# Mutants of a nanobody designed against HNS binding protein

Target, HNS binding protein: MTFAEELRQIAKESQDKVANDFISIFRKVAIAAAENGKDAVNMAVSEKEYEEGNRAKISEFLRAEKFTSFTWNYDWQESKPMLYVKF

Starting nanobody, numbered sequentially along the chain: EVQLLESGGGEVQPGGSLRLSCAASGFTFSDYAMNWYRQAPGKQREWVSTIDEEGLTYYAESVKGRFTISRDNAKNTLYLQMSSLRAEDTAVYYCAKEPSSGSPIGPEDDIYWGQGTLVTVKP

All structures and effects described here were computational predictions, not measurements.

1. With Y to T at position 58, S to I at 100 and S to G at 103, the complex was predicted to be far more loosely bound than the starting one, and no reliable pose emerged. In CDR2, Y58 had covered target I25, V29 and M43 and hydrogen-bonded to the A44 backbone. Both CDR3 serines were peripheral, so I suspected the lost ring.

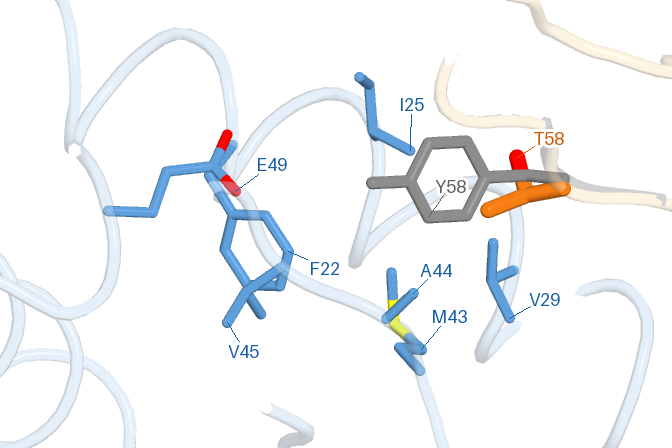
Y to T at position 58 on the parent's pose, with the old side chain gray, the new one orange and target residues, including I25, V29 and M43, blue. Dashes in these pictures mark polar contacts in a single prediction; the text counts only contacts that most of the models share.

2. In the mutant with D to E at position 110 and I to D at 111, predicted recognition of the target was better. Neither CDR3 position touched the target consistently before or after, so the contacts offered no explanation. This became the parent.

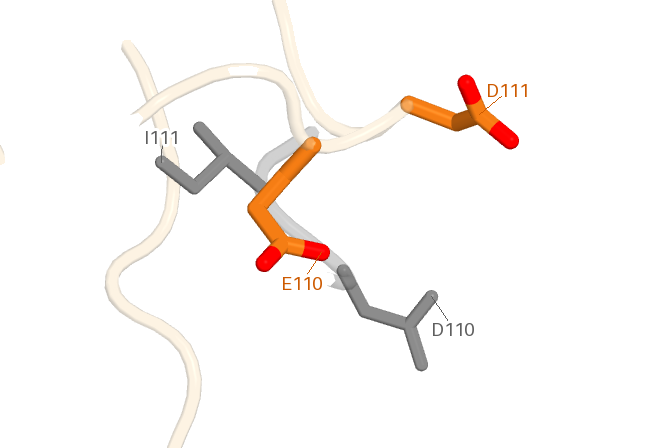
D to E at position 110 and I to D at 111, with no target residue near enough to draw.

3. Should T to M at position 50, Y to V at 58 and S to E at 101 be made, recognition was expected to deteriorate sharply. No dependable pose formed. The parent's T50 and Y58 had both rested on target I25, while its S101 grazed K17 and D21. Ring loss, crowding and an acid near target D21 were all possible causes.

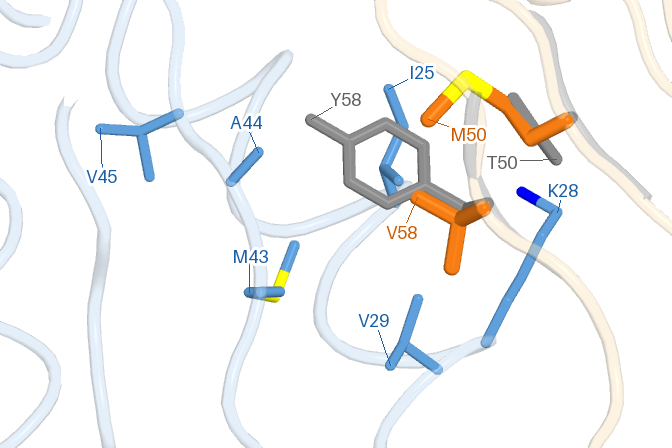
Y to V at position 58 and T to M at 50 on the parent's pose, beside target I25, V29 and M43.

4. If I had to sum up the prediction for E to V at position 98, S to V at 101 and P to H at 104, it would be much worse. The nanobody bound differently, with V98 against target W76, H104 against D75, W76 and Q77, and V101 disengaged. Losing E98's salt bridge to target K28 and hydrogen bond to S24 may have unmoored CDR3.

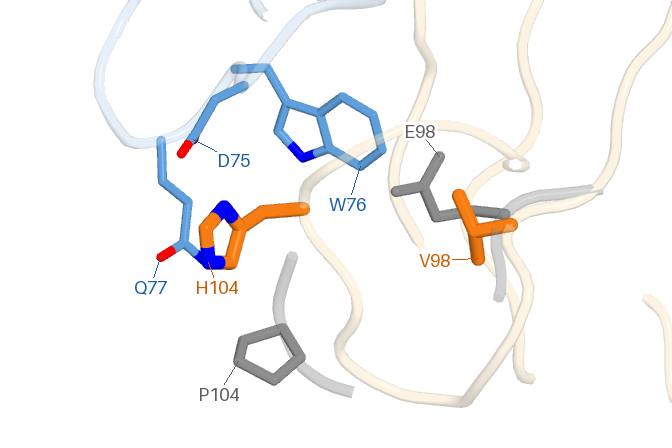
P to H at position 104 and E to V at 98 in the mutant's pose, with target D75, W76 and Q77.

5. With E to G at position 54, S to K at 100 and G to A at 102, the modelled complex seemed more tightly bound. Yet E54 and S100 gave up hydrogen bonds to target S46 and K17, respectively, and position 102 stopped brushing N20. Reduced repulsion may have compensated, since nanobody E53 no longer lay near target D21, which K100 now grazed. All three mutations were carried forward.

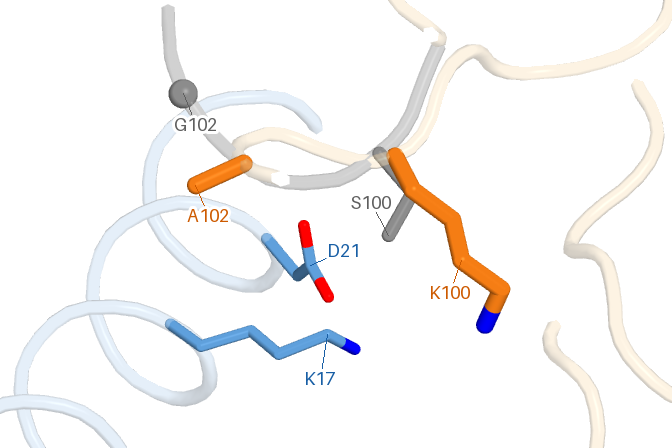
S to K at position 100 and G to A at 102, near target K17 and D21.

6. In the mutant with A to Y at position 33, predicted recognition was poorer. This CDR1 tyrosine leaned on target I25, which alanine had only skimmed, and nanobody N35 gained a hydrogen bond to target K28. However, the S101 backbone lost its bond to target D21, suggesting that the added bulk disturbed CDR3.

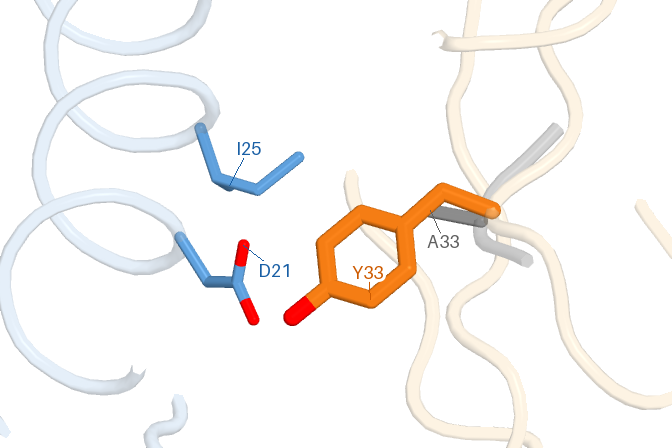
A to Y at position 33, with target D21 and I25.

7. Were N to S at position 35, I to T at 105 and P to D at 107 introduced, recognition was expected to deteriorate. Only N35 had reached the target, lightly, at K28, and no replacement made lasting contact. The cost may have been indirect: nanobody E98 lost its hydrogen bond to target S24, and nanobody D52 approached the like-charged target E49.

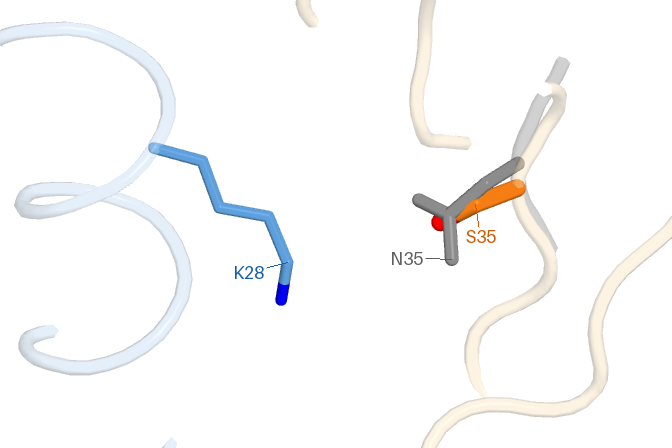
N to S at position 35, beside target K28.

8. My summary of N to S at position 35 with L to G at 56 would be a far worse prediction. The nanobody could not be placed with confidence. L56 in CDR2 had lain across target A44, V45 and S46, and removing that side chain probably mattered more than N35's glancing contact with target K28.

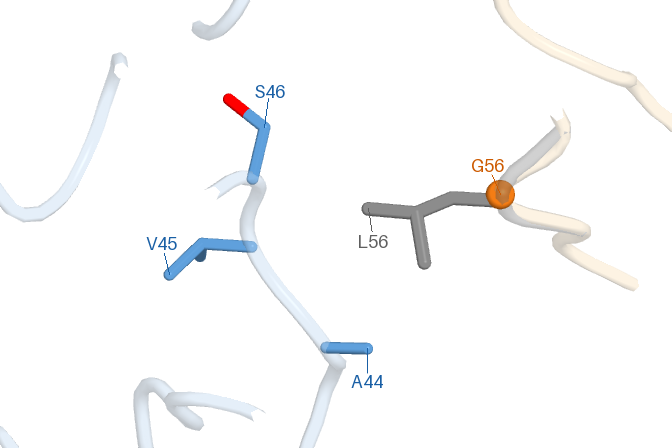
L to G at position 56 on the parent's pose, with target A44, V45 and S46.

9. With L to G at position 56 and A to G at 102, the computed complex seemed far more loosely bound. The restored G102 hydrogen-bonded through its backbone to target N20 and D21, but position 56 disengaged and the pose shifted. Y58 let go of target V29 and A44, and S101 lost its backbone bond to target D21. Leucine apparently helped seat the wider interface.

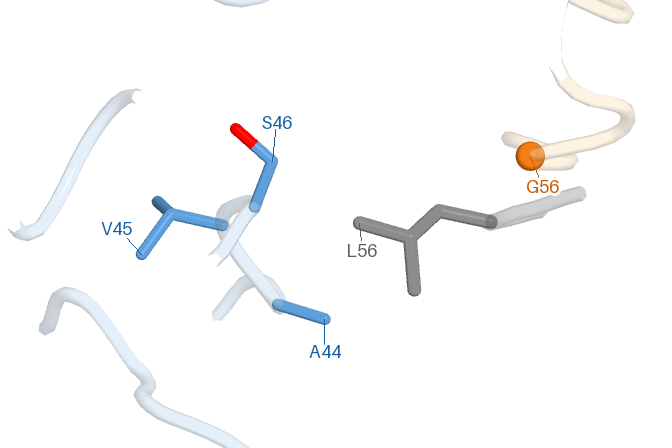
L to G at position 56, beside target A44, V45 and S46.

10. In the mutant with L to V at position 56 and S to R at 101, predicted recognition was much poorer. Valine kept target A44 and S46 but missed V45. Arginine traded serine's side-chain bond to target D21 for one to S24 and brought positive charge near K28, while nanobody E53 again approached target D21. Thinner packing, repulsion or both may have outweighed new CDR3 contacts with target N20.

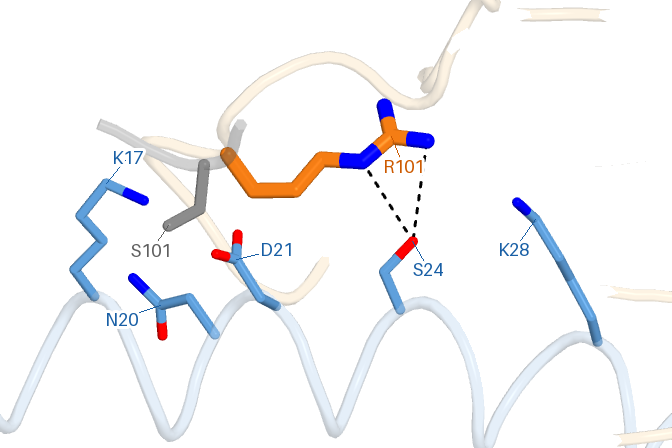
S to R at position 101, with target N20, D21, S24 and K28.

11. Should L to K at position 56 be made alone, recognition was expected to deteriorate severely. No convincing pose remained, and here one position was responsible. Leucine's seat on target A44, V45 and S46 presumably could not accommodate a charged group that prefers water.

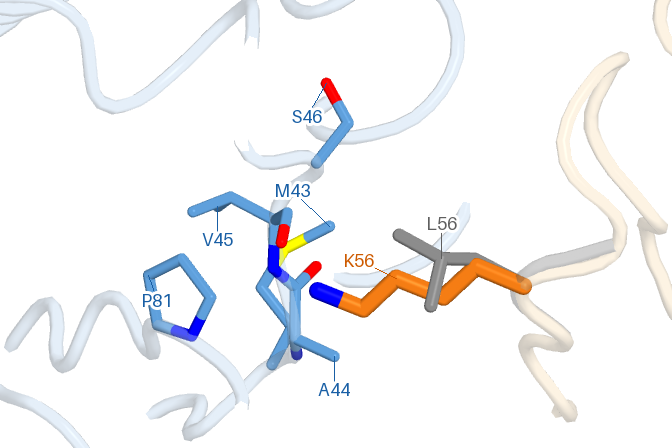
L to K at position 56 on the parent's pose, with target A44, V45 and S46.

12. Put briefly, L to K at position 56 with E to H at 98 was predicted to be far worse. The pose was again uncertain. A mostly neutral histidine would poorly replace E98's salt bridge to target K28, but lysine in leucine's place was so damaging alone that histidine's share could not be judged.

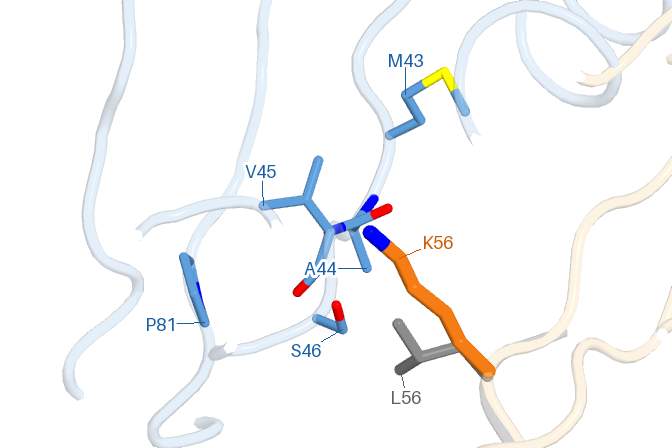
L to K at position 56, overlaid on the parent's pose near target M43 through S46.

13. With D to K at position 52, the modelled complex seemed more tightly bound. Aspartate had hardly reached target I25, whereas lysine lay against it and formed a salt bridge with E49, so both its length and its charge appeared useful. Elsewhere, nanobody A102 gained a backbone hydrogen bond to target N20, and E110 a salt bridge to target K28. This became the parent.

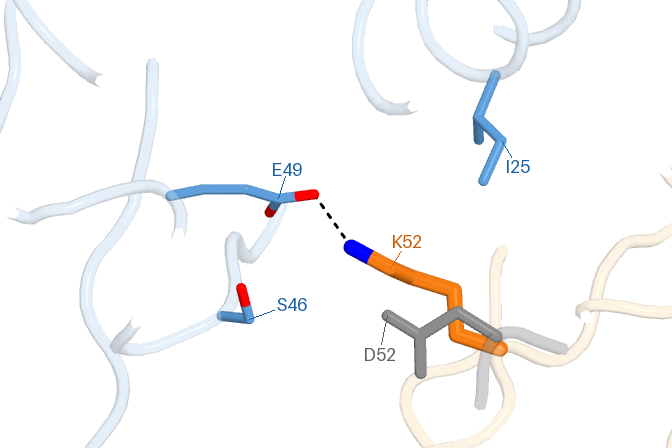
D to K at position 52, with target I25, S46 and E49.

14. In the mutant with E to R at position 98, predicted recognition was far poorer, with no trustworthy pose. Glutamate had bonded to target S24 and paired with K28. Reversing the charge probably turned that attraction into repulsion.

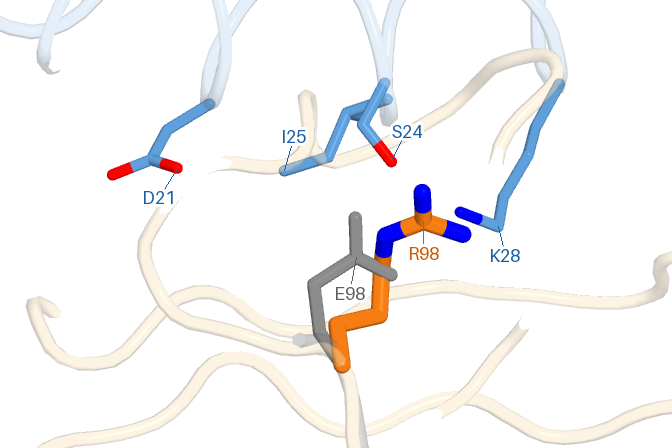
E to R at position 98 on the parent's pose, near target S24 and K28.

15. Were A to L at position 33, L to P at 56 and S to Y at 103 combined, recognition was expected to deteriorate greatly. L33 settled against target I25, Y103 grazed I23 instead of N20, and A102 lost its bond to target N20. Proline abandoned leucine's contacts with target A44, V45, S46 and K80, which I took as the likeliest cause.

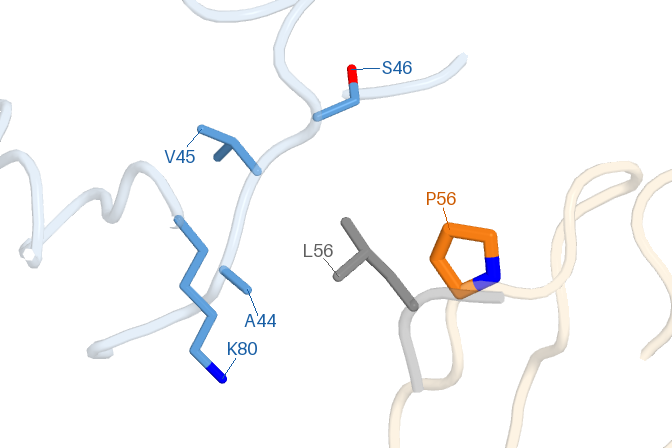
L to P at position 56, with target A44, V45, S46 and K80.

16. If I had to sum up N to V at position 35 with L to T at 56, the computed verdict would be much worse. No clear pose was found. N35 had only brushed target K28, so the likelier problem was a small, polar threonine on leucine's patch around target V45.

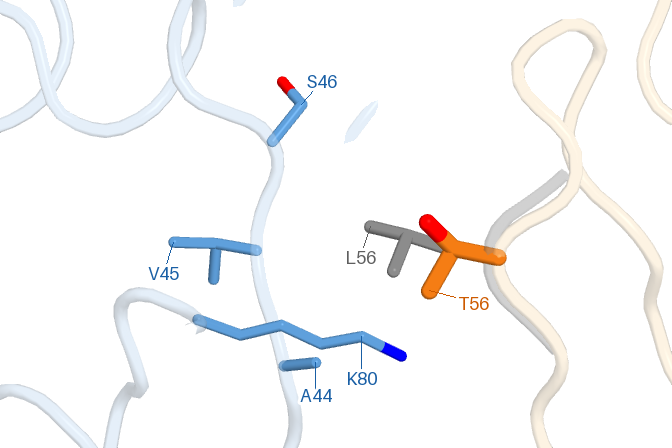
L to T at position 56 on the parent's pose, with target A44, V45, S46 and K80.

17. With L to I at position 56 and Y to F at 58, the predicted complex seemed about as tightly bound. Isoleucine held only target V45, while phenylalanine kept I25, V29 and M43 without the hydrogen bond to A44. Hydrophobic bulk therefore appeared to matter more than the hydroxyl. The parent was retained.

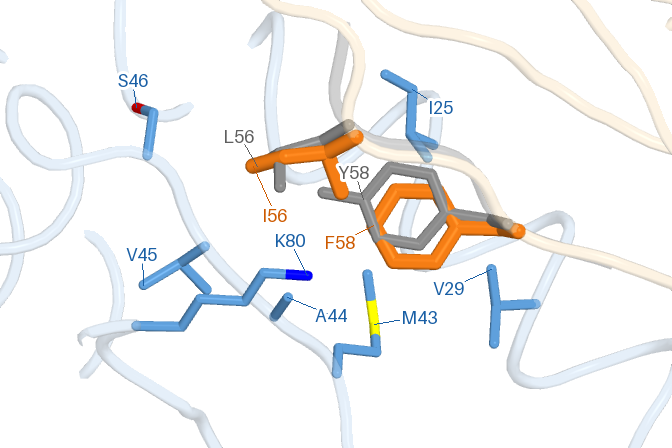
Y to F at position 58 and L to I at 56, with target I25, V29, M43 and V45.

18. In the mutant with K to Y at position 52 and Y to K at 58, predicted recognition was far poorer, and the pose was unresolved. The swap removed the charge paired with target E49 and put one where the ring had covered target I25, V29 and M43. Either could have hurt.

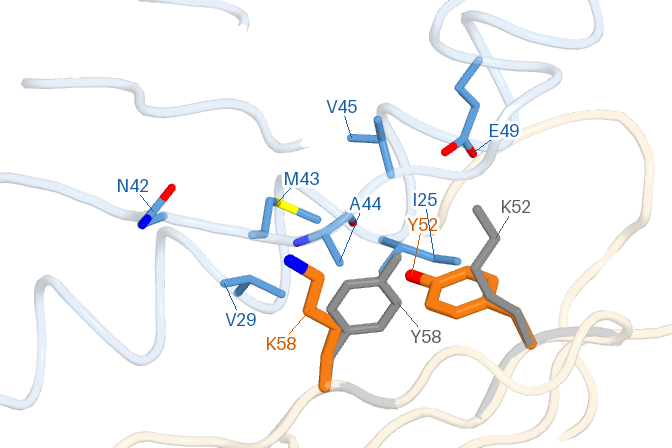
Y to K at position 58 and K to Y at 52 on the parent's pose, with target I25, V29, M43 and E49.

The best design was mutant 13, predicted to bind far better than the start. It carried K52, G54, K100, A102, E110 and D111: EVQLLESGGGEVQPGGSLRLSCAASGFTFSDYAMNWYRQAPGKQREWVSTIKEGGLTYYAESVKGRFTISRDNAKNTLYLQMSSLRAEDTAVYYCAKEPKSASPIGPEDEDYWGQGTLVTVKP

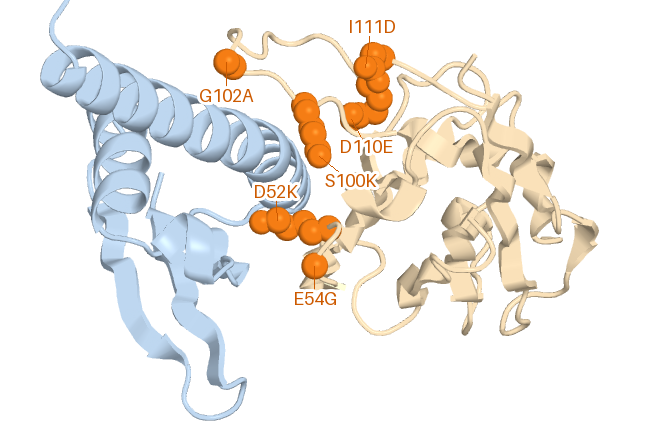
The final complex, with the target pale blue, the nanobody pale orange and side chains that differ from the start as orange spheres.

The predictions favored an aromatic ring at nanobody position 58, over target I25, V29 and M43, and a large aliphatic residue at 56, leucine or isoleucine, against target V45. Around these they favored complementary charges: lysine at 52 for target E49, and glutamate at 98 for target K28 and S24, with E110 also reaching K28. The CDR3 backbone at 101 and 102 bonded to target D21 and N20. Framework Y37, W47 and E61 added packing but were never varied.

The clearest things to avoid were lysine at 56, arginine at 98 and, less severely, tyrosine at 33. Small or polar residues at 56 and nonaromatic ones at 58 were also consistently disfavored, though always alongside other mutations.